# Changing a minibinder against a Methylovulum DUF6169 protein

The target, a DUF6169 family protein from Methylovulum or one domain of it: MLTPYNWSFDPILAAIKFKGGNGAEYTVALKEAGDVYFSDYPAIKSLCYEVMFESSLPSCGYDCRVSITLADIVKYHLQKGKIIIFVCESRDEKQEARKKLFAKWFKTHGQGFEKHDFAIYDVERPYYLSLLLDADKHHNPQRIANLFRRAIEHYSGYKDT

The starting binder, 63 residues long: VHFSMQNPPGTFDEKRRYYFRSYRYALDVANNDPDPKIRKIGRRMAHWYKNWYDFYSALYKHQ

Folding the sequences together gives this model.
């Protein structure tokens, strides 16, 4: 009832999969992102992943065990010392709703972890990124967050005059 | 030069096509921008967009 669905790694997709109670299949991709965000810091680079979450049946009803399962997957990787990046998409103008939903998700499930939030303002609409980590697995979590902030400036398009 | 980190809304086919276009743009930057620092960023982003293109291509094939 309040337990995660069983999830497993799919080597063809290089992603994690689980099935919900109504037959929807969910895919959680954790893609190596260190070359994008931490290219000059090899120890941090090897730990950095970006998460993407997809459903085979996007119109199926709410299933609270899906959010619990996503939390179980994310926590498993954070506890191994991974740094996880999440992007709140803005192209459909739902970035504020995504930001709010993700904040609630983290408040509910994120006890013992850190969430550092960022915005990119140099596009048609601002969008948001979050960096998640287990502070107990990193010597200097704030330095990691500061380096990440500097890195995302490369994607602004307004770094130079 | 501008590289988006956003995942666009849409079907897996629409996302796959977006990442292919973004990959081609990043390759052009990697090969042709006059600034060697920007070319290096272009190579990183091309690899990044190609990885997401491969992912959504696999999801599209599964549909």
């Amino acid at each position: 009832m309040l337990t995660p669905y069983n999830w497993s790694f799919d080597p063809i997709l290089a992603a994690i999969k689980f099935k919900g109670g109504n037959g929807a299949e969910y895919t959680v991709a954790l893609k190596e992102a260190g070359d994008v965000y931490f290219s000059d810091y090899p120890a941090i680079k090897s730990l950095c992943y970006e998460v993407m979450f997809e459903s085979s049946l996007p119109s199926c009803g709410y299933d609270c065990r899906v959010s619990i399962t996503l939390a179980d997957i994310v926590k498993y990787h954070l506890q191994k010392g991974k740094i996880i990046i999440f992007v709140c998409e803005s192209r459909d103008e739902k970035q504020e709703a995504r930001k709010k939903l993700f904040a609630k998700w983290f408040k509910t499930h994120g006890q013992g972890f850190e969430k550092h939030d960022f915005a990119i303002y140099d596009v048609e609409r601002p969008y948001y990124l979050s960096l998640l980590l287990d502070a107990d697995k990193h010597h200097n979590p704030q330095r990691i967050a500061n380096l990440f902030r500097r890195a995302i400036e490369h994607y602004s398009g307004y770094k130079d005059t | 030069v501008h590289f988006s980190m956003q995942n666009p809304p849409g079907t897996f086919d629409e996302k796959r096509r977006y990442y292919f276009r973004s990959y081609r743009y990043a390759l052009d930057v990697a090969n042709n921008d006059p600034d060697p620092k920007i070319r290096k960023i272009g190579r990183r982003m091309a690899h990044w967009y190609k990885n997401w293109y491969d992912f959504y291509s696999a999801l599209y094939k599964h549909q």

All structures and binding outcomes here were computed, and none was measured in a laboratory.

The site spanned a sheet and its neighboring helices and loops. The binder's N-terminal loop lay along target Tyr155, Tyr127 and Arg91. Its first helix reached target Arg91 and Glu54, and its second ran from target His154 across the sheet to Leu13. Each mutant was compared with the working design, the best so far, initially the starting binder.

## 1. Position 8

Changing proline 8 to glycine made the binder less likely to bind, by the model. The proline had only grazed target Arg91, and the glycine grazed target Glu89. Yet the pose shifted, separating binder Phe3 from target Tyr155. Proline's rigidity may have held the loop in shape.

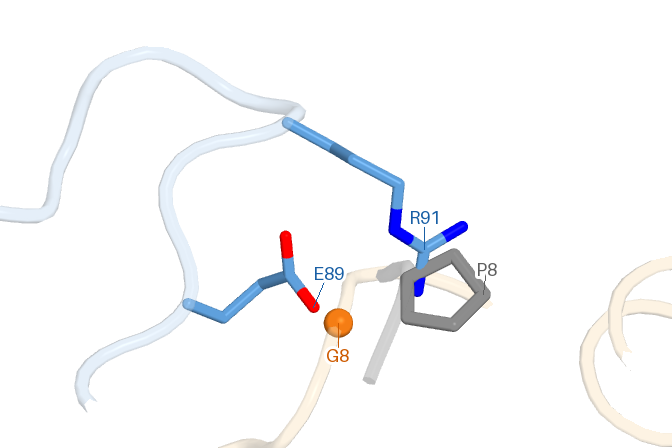
Proline 8 to glycine near target Glu89 and Arg91, with the old side chain gray, the new orange and target residues blue. The close-ups each come from a single predicted structure, whose polar contacts are dashed; the discussion ignores those that don't recur across predictions.

## 2. Positions 3 and 59

With phenylalanine 3 to threonine and leucine 59 to glutamate, the model judged binding far less likely. The phenylalanine had rested against target Tyr155, and the leucine, in the second helix, against target Leu13, Thr27 and Glu54. No reliable pose emerged, and either change could have been responsible.

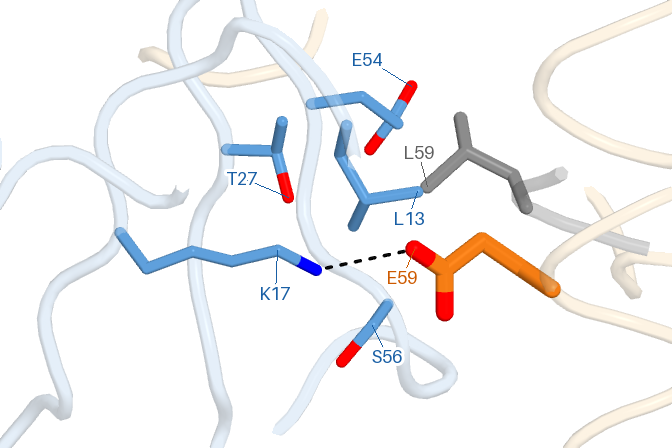
Leucine 59 to glutamate, with target Leu13, Thr27 and Glu54.

## 3. Positions 15, 18 and 56

Lysine 15 to glutamate, tyrosine 18 to phenylalanine and tyrosine 56 to phenylalanine together made predicted binding much less likely. Binder Lys15 had formed a salt bridge with target Glu54, while binder Tyr18 and Tyr56 had hydrogen-bonded to target Arg91 and Glu54 respectively. Reversing the charge and removing both hydroxyls probably dismantled this network, though the model offered no dependable pose.

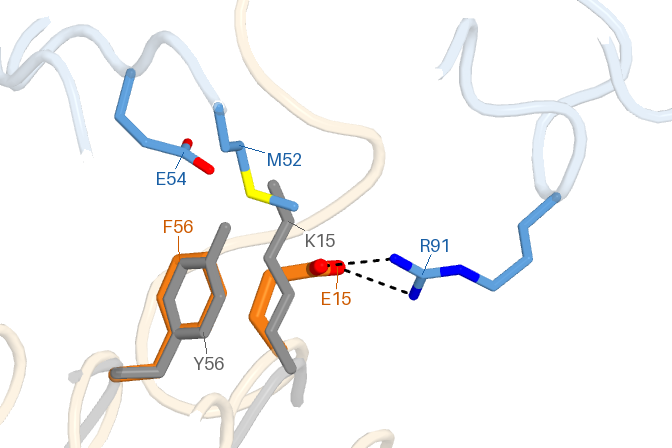
Tyrosine 56 to phenylalanine and lysine 15 to glutamate, with target Met52, Glu54 and Arg91.

## 4. Positions 3, 5 and 44

This mutant combined phenylalanine 3 to tyrosine, methionine 5 to isoleucine and arginine 44 to aspartate, and was far less likely to bind, by the model. Binder Met5 had nestled among target Val36, Tyr37, Tyr127 and Tyr155. In the shifted pose, the isoleucine met target Leu101 instead, and the tyrosine moved to target Ser55 and Pro58. The aspartate lacked the arginine's hydrogen bond to target Ser39.

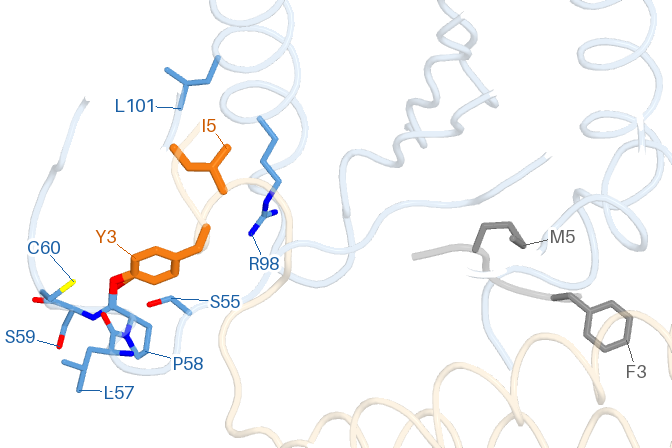
Methionine 5 to isoleucine and phenylalanine 3 to tyrosine near target Ser55, Pro58 and Leu101, with the old binder overlaid on the new pose.

## 5. Position 59

Leucine 59 to glutamate alone left the binder much less likely to bind in the model. No trustworthy pose remained, so this change was enough to explain mutant 2. It presumably replaced nonpolar contact with target Leu13 by a negative charge near target Glu54.

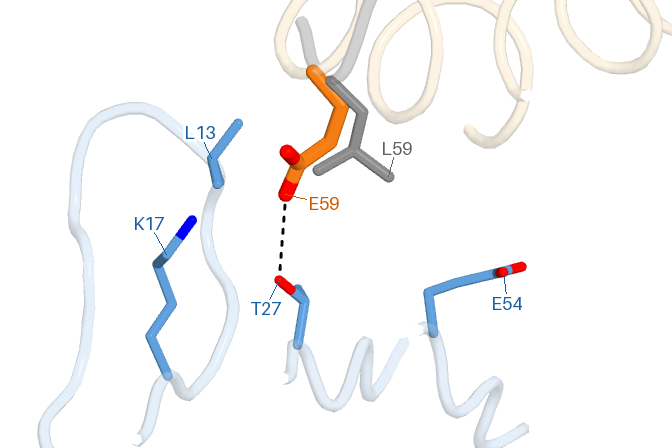
Leucine 59 to glutamate beside target Leu13, Lys17, Thr27 and Glu54.

## 6. Positions 9, 55 and 59

Proline 9 to aspartate, phenylalanine 55 to methionine and leucine 59 to threonine sharply lowered the computed likelihood of binding. The proline had touched target Arg91 and Asp92, and the phenylalanine had covered target Thr27, Ala29 and Lys31. Reduced nonpolar coverage of the sheet was a plausible cause, but the pose was too uncertain to tell.

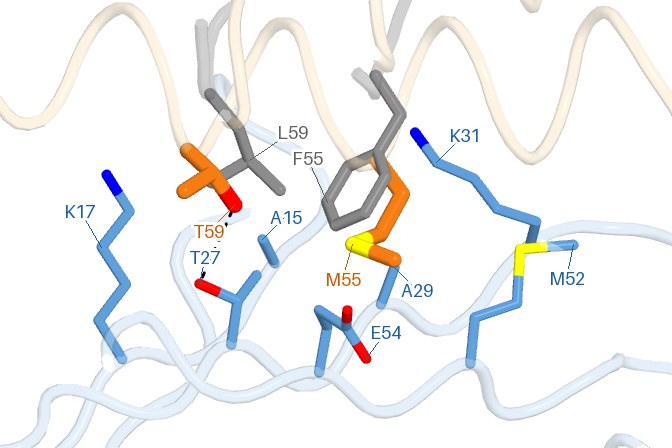
Phenylalanine 55 to methionine and leucine 59 to threonine, with target Thr27, Ala29 and Lys31.

## 7. Position 56

After tyrosine 56 to glutamate, the model rated binding far less likely. The tyrosine had leaned against target Glu54 and hydrogen-bonded to it. The glutamate brought a like charge there instead, suggesting repulsion on top of the lost contacts.

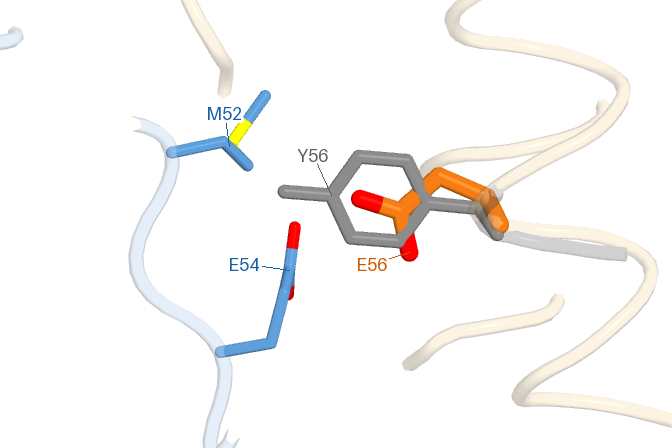
Tyrosine 56 to glutamate beside target Met52 and Glu54.

## 8. Positions 2, 7 and 9

Histidine 2 to lysine, asparagine 7 to glutamate and proline 9 to aspartate gave a mutant predicted to be much less likely to bind. Binder Asn7 had touched target Met52, whereas the glutamate sat near target Glu54, again a possible repulsion. The aspartate kept only target Arg91 as a partner, and the lysine had no lasting contact.

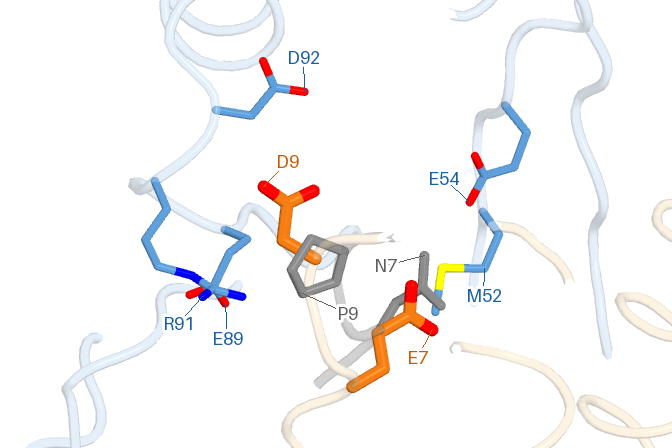
Asparagine 7 to glutamate and proline 9 to aspartate, with target Glu54, Arg91 and Asp92.

## 9. Positions 2 and 12

Histidine 2 to phenylalanine with phenylalanine 12 to tyrosine left binding about as likely, by the model. Binder Phe2 settled against target Gly157, which the histidine had only brushed. Binder Tyr12 kept contact with target Glu54 and added a hydrogen bond to the backbone of target Ser55. These additions brought no clear gain and were not kept.

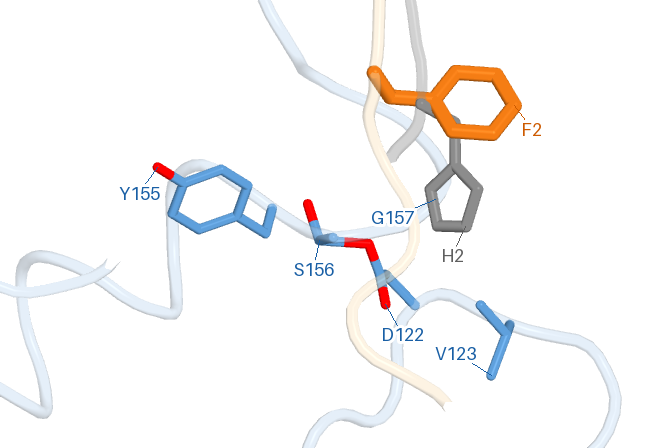
Histidine 2 to phenylalanine near target Tyr155, Ser156 and Gly157.

## 10. Positions 5 and 15

Methionine 5 to leucine and lysine 15 to aspartate made binding less likely in the model. The aspartate placed a like charge where the lysine had paired with target Glu54, and formed a salt bridge with target Arg91 instead. The pose shifted, taking binder residue 5 out of its aromatic pocket.

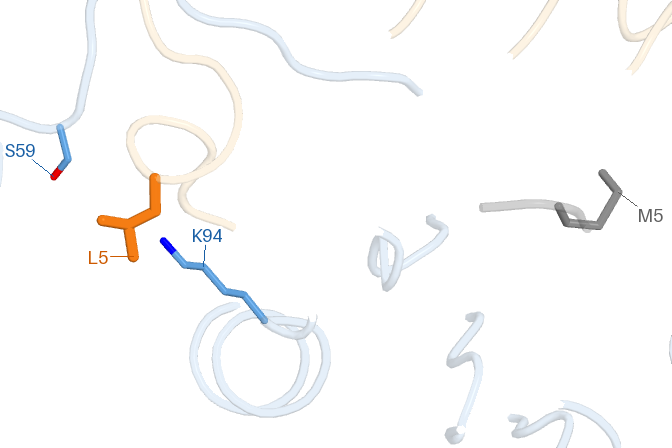
Methionine 5 to leucine near target Ser59 and Lys94, with the old binder overlaid on the new pose.

## 11. Positions 3, 8 and 59

With phenylalanine 3 to lysine, proline 8 to isoleucine and leucine 59 to arginine, the binder was predicted less likely to bind. It adopted a different pose, in which binder Lys3 was away from target Tyr155 and binder Ile8 made only glancing contacts. The arginine touched target Leu13 and Ala14 but lost target Thr27 and Glu54.

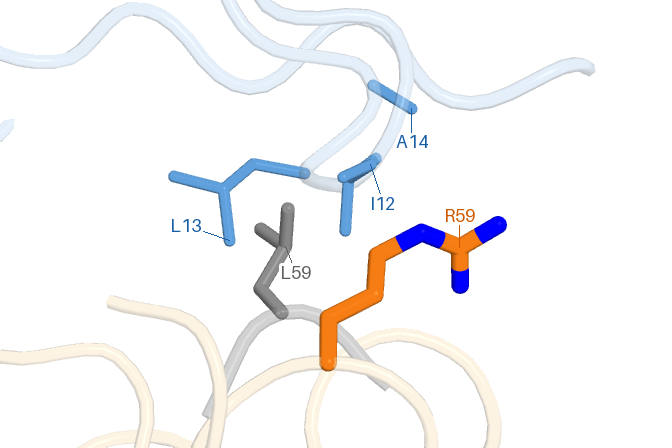
Leucine 59 to arginine near target Ile12, Leu13 and Ala14, with the old binder overlaid on the new pose.

## 12. Position 5

Methionine 5 to leucine by itself was more likely to bind, by the model, and became the working design. The leucine lost target Val36 but stayed among target Tyr37, Tyr127 and Tyr155, keeping the backbone hydrogen bond to Tyr127. Being less flexible than methionine, it may have fitted this pocket at lower cost. The result also implicated lysine 15 to aspartate in mutant 10's setback.

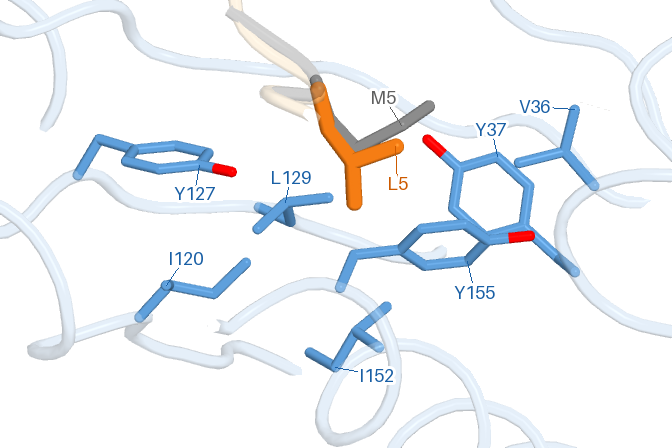
Methionine 5 to leucine among target Tyr37, Tyr127, Ile152 and Tyr155.

## 13. Positions 1 and 6

Valine 1 to methionine and glutamine 6 to serine raised the predicted likelihood of binding, and both were carried forward. Binder residue 1 scarcely met the target either way. The serine gave up the glutamine's hydrogen bonds to target Ser90, stayed against target Tyr127, and bonded to target Arg91 through its own backbone. A smaller residue may have let the loop settle, though neither change was tested alone.

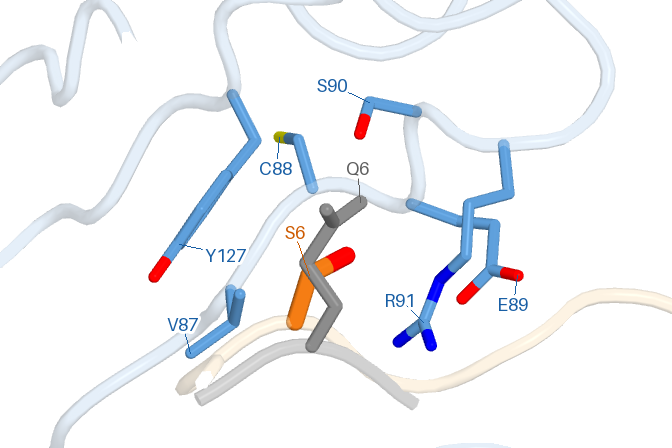
Glutamine 6 to serine, with target Ser90, Arg91 and Tyr127.

## 14. Positions 1, 7 and 41

The model found binding more likely with methionine 1 to valine, asparagine 7 to arginine and isoleucine 41 to arginine, and this became the working design. Binder Arg7 retained the asparagine's contact with target Met52, added target Val87 and Glu89, and hydrogen-bonded to the backbones of target Val51 and Ser90. Its length and charge plausibly suited this acidic neighborhood, although the credit could not be separated. Binder Arg41 kept target His154 but lost Tyr155, and binder Val1 had no stable partner.

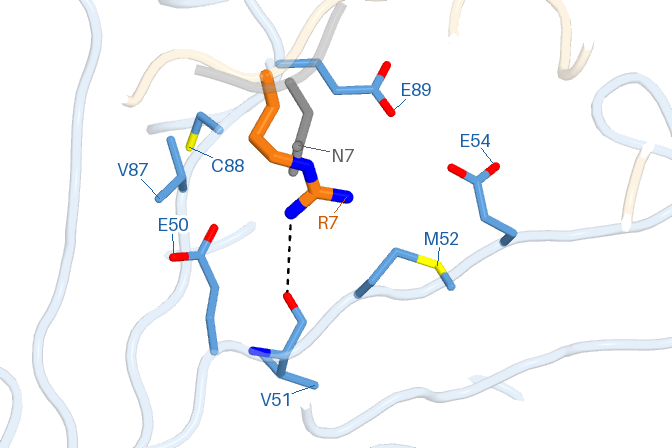
Asparagine 7 to arginine, with target Val51, Met52, Val87 and Glu89.

## 15. Positions 2 and 59

Histidine 2 to phenylalanine and leucine 59 to methionine made no clear difference to the predicted likelihood of binding, so the working design stood. The phenylalanine lay against target Ser156, which the histidine had skimmed. The methionine kept target Leu13 and traded target Glu54 for Thr27, consistent with a place for a nonpolar side chain.

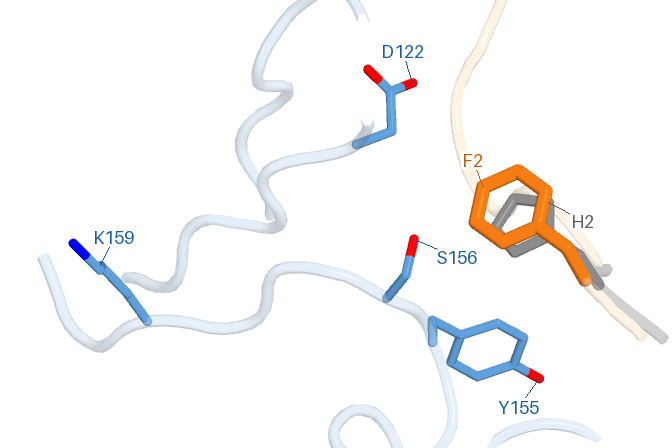
Histidine 2 to phenylalanine near target Asp122, Tyr155 and Ser156.

## 16. Positions 2, 3 and 6

Histidine 2 to asparagine, phenylalanine 3 to lysine and serine 6 to valine made binding far less likely, by the model. The lysine left target Tyr155 for the backbone of target Thr161, while the asparagine moved against Tyr155. The valine touched target Arg91 without the serine's hydrogen bond, and binder Tyr18 also lost its bond to that arginine.

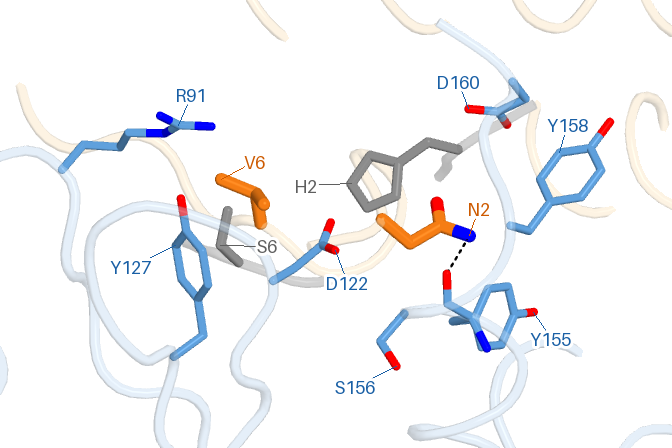
Serine 6 to valine and histidine 2 to asparagine, with target Arg91, Tyr127 and Tyr155.

## What the predictions favor

Mutant 14 was the best overall: VHFSLSRPPGTFDEKRRYYFRSYRYALDVANNDPDPKIRKRGRRMAHWYKNWYDFYSALYKHQ

It differed from the start by Leu5, Ser6, Arg7 and Arg41, and the model rated it far more likely to bind, with a confidently predicted interface.

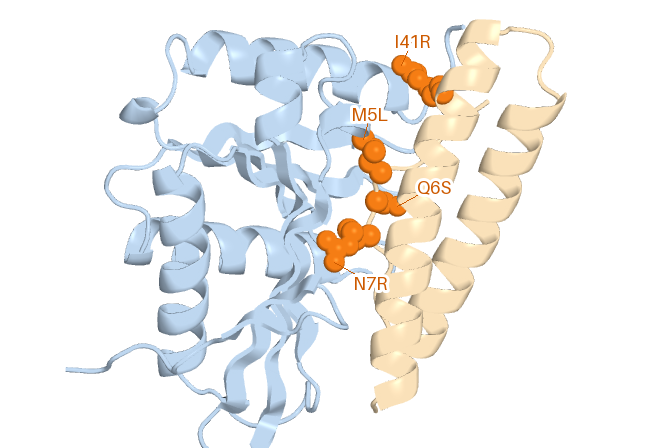
The final complex, with the target pale blue, the binder pale orange and side chains that differ from the start as orange spheres.

In the binder's loop, the predictions favored leucine at 5 for the target's tyrosine pocket, and proline at 8. With support only from combined changes, they also favored phenylalanine at 3, serine at 6 and arginine at 7.

In the binder's helices, they favored Lys15 and Tyr56 facing target Glu54, and leucine or methionine at 59 beside target Leu13. Binder Tyr18 bonded to target Arg91 and Phe55 covered the sheet, though neither was tested alone. Binder Trp48 and Trp52 also lay on the sheet and were never changed.

Above all, the predictions argued against negative charge near target Glu54: every mutant with an acidic residue at binder position 7, 15, 56 or 59 was less likely to bind, by the model.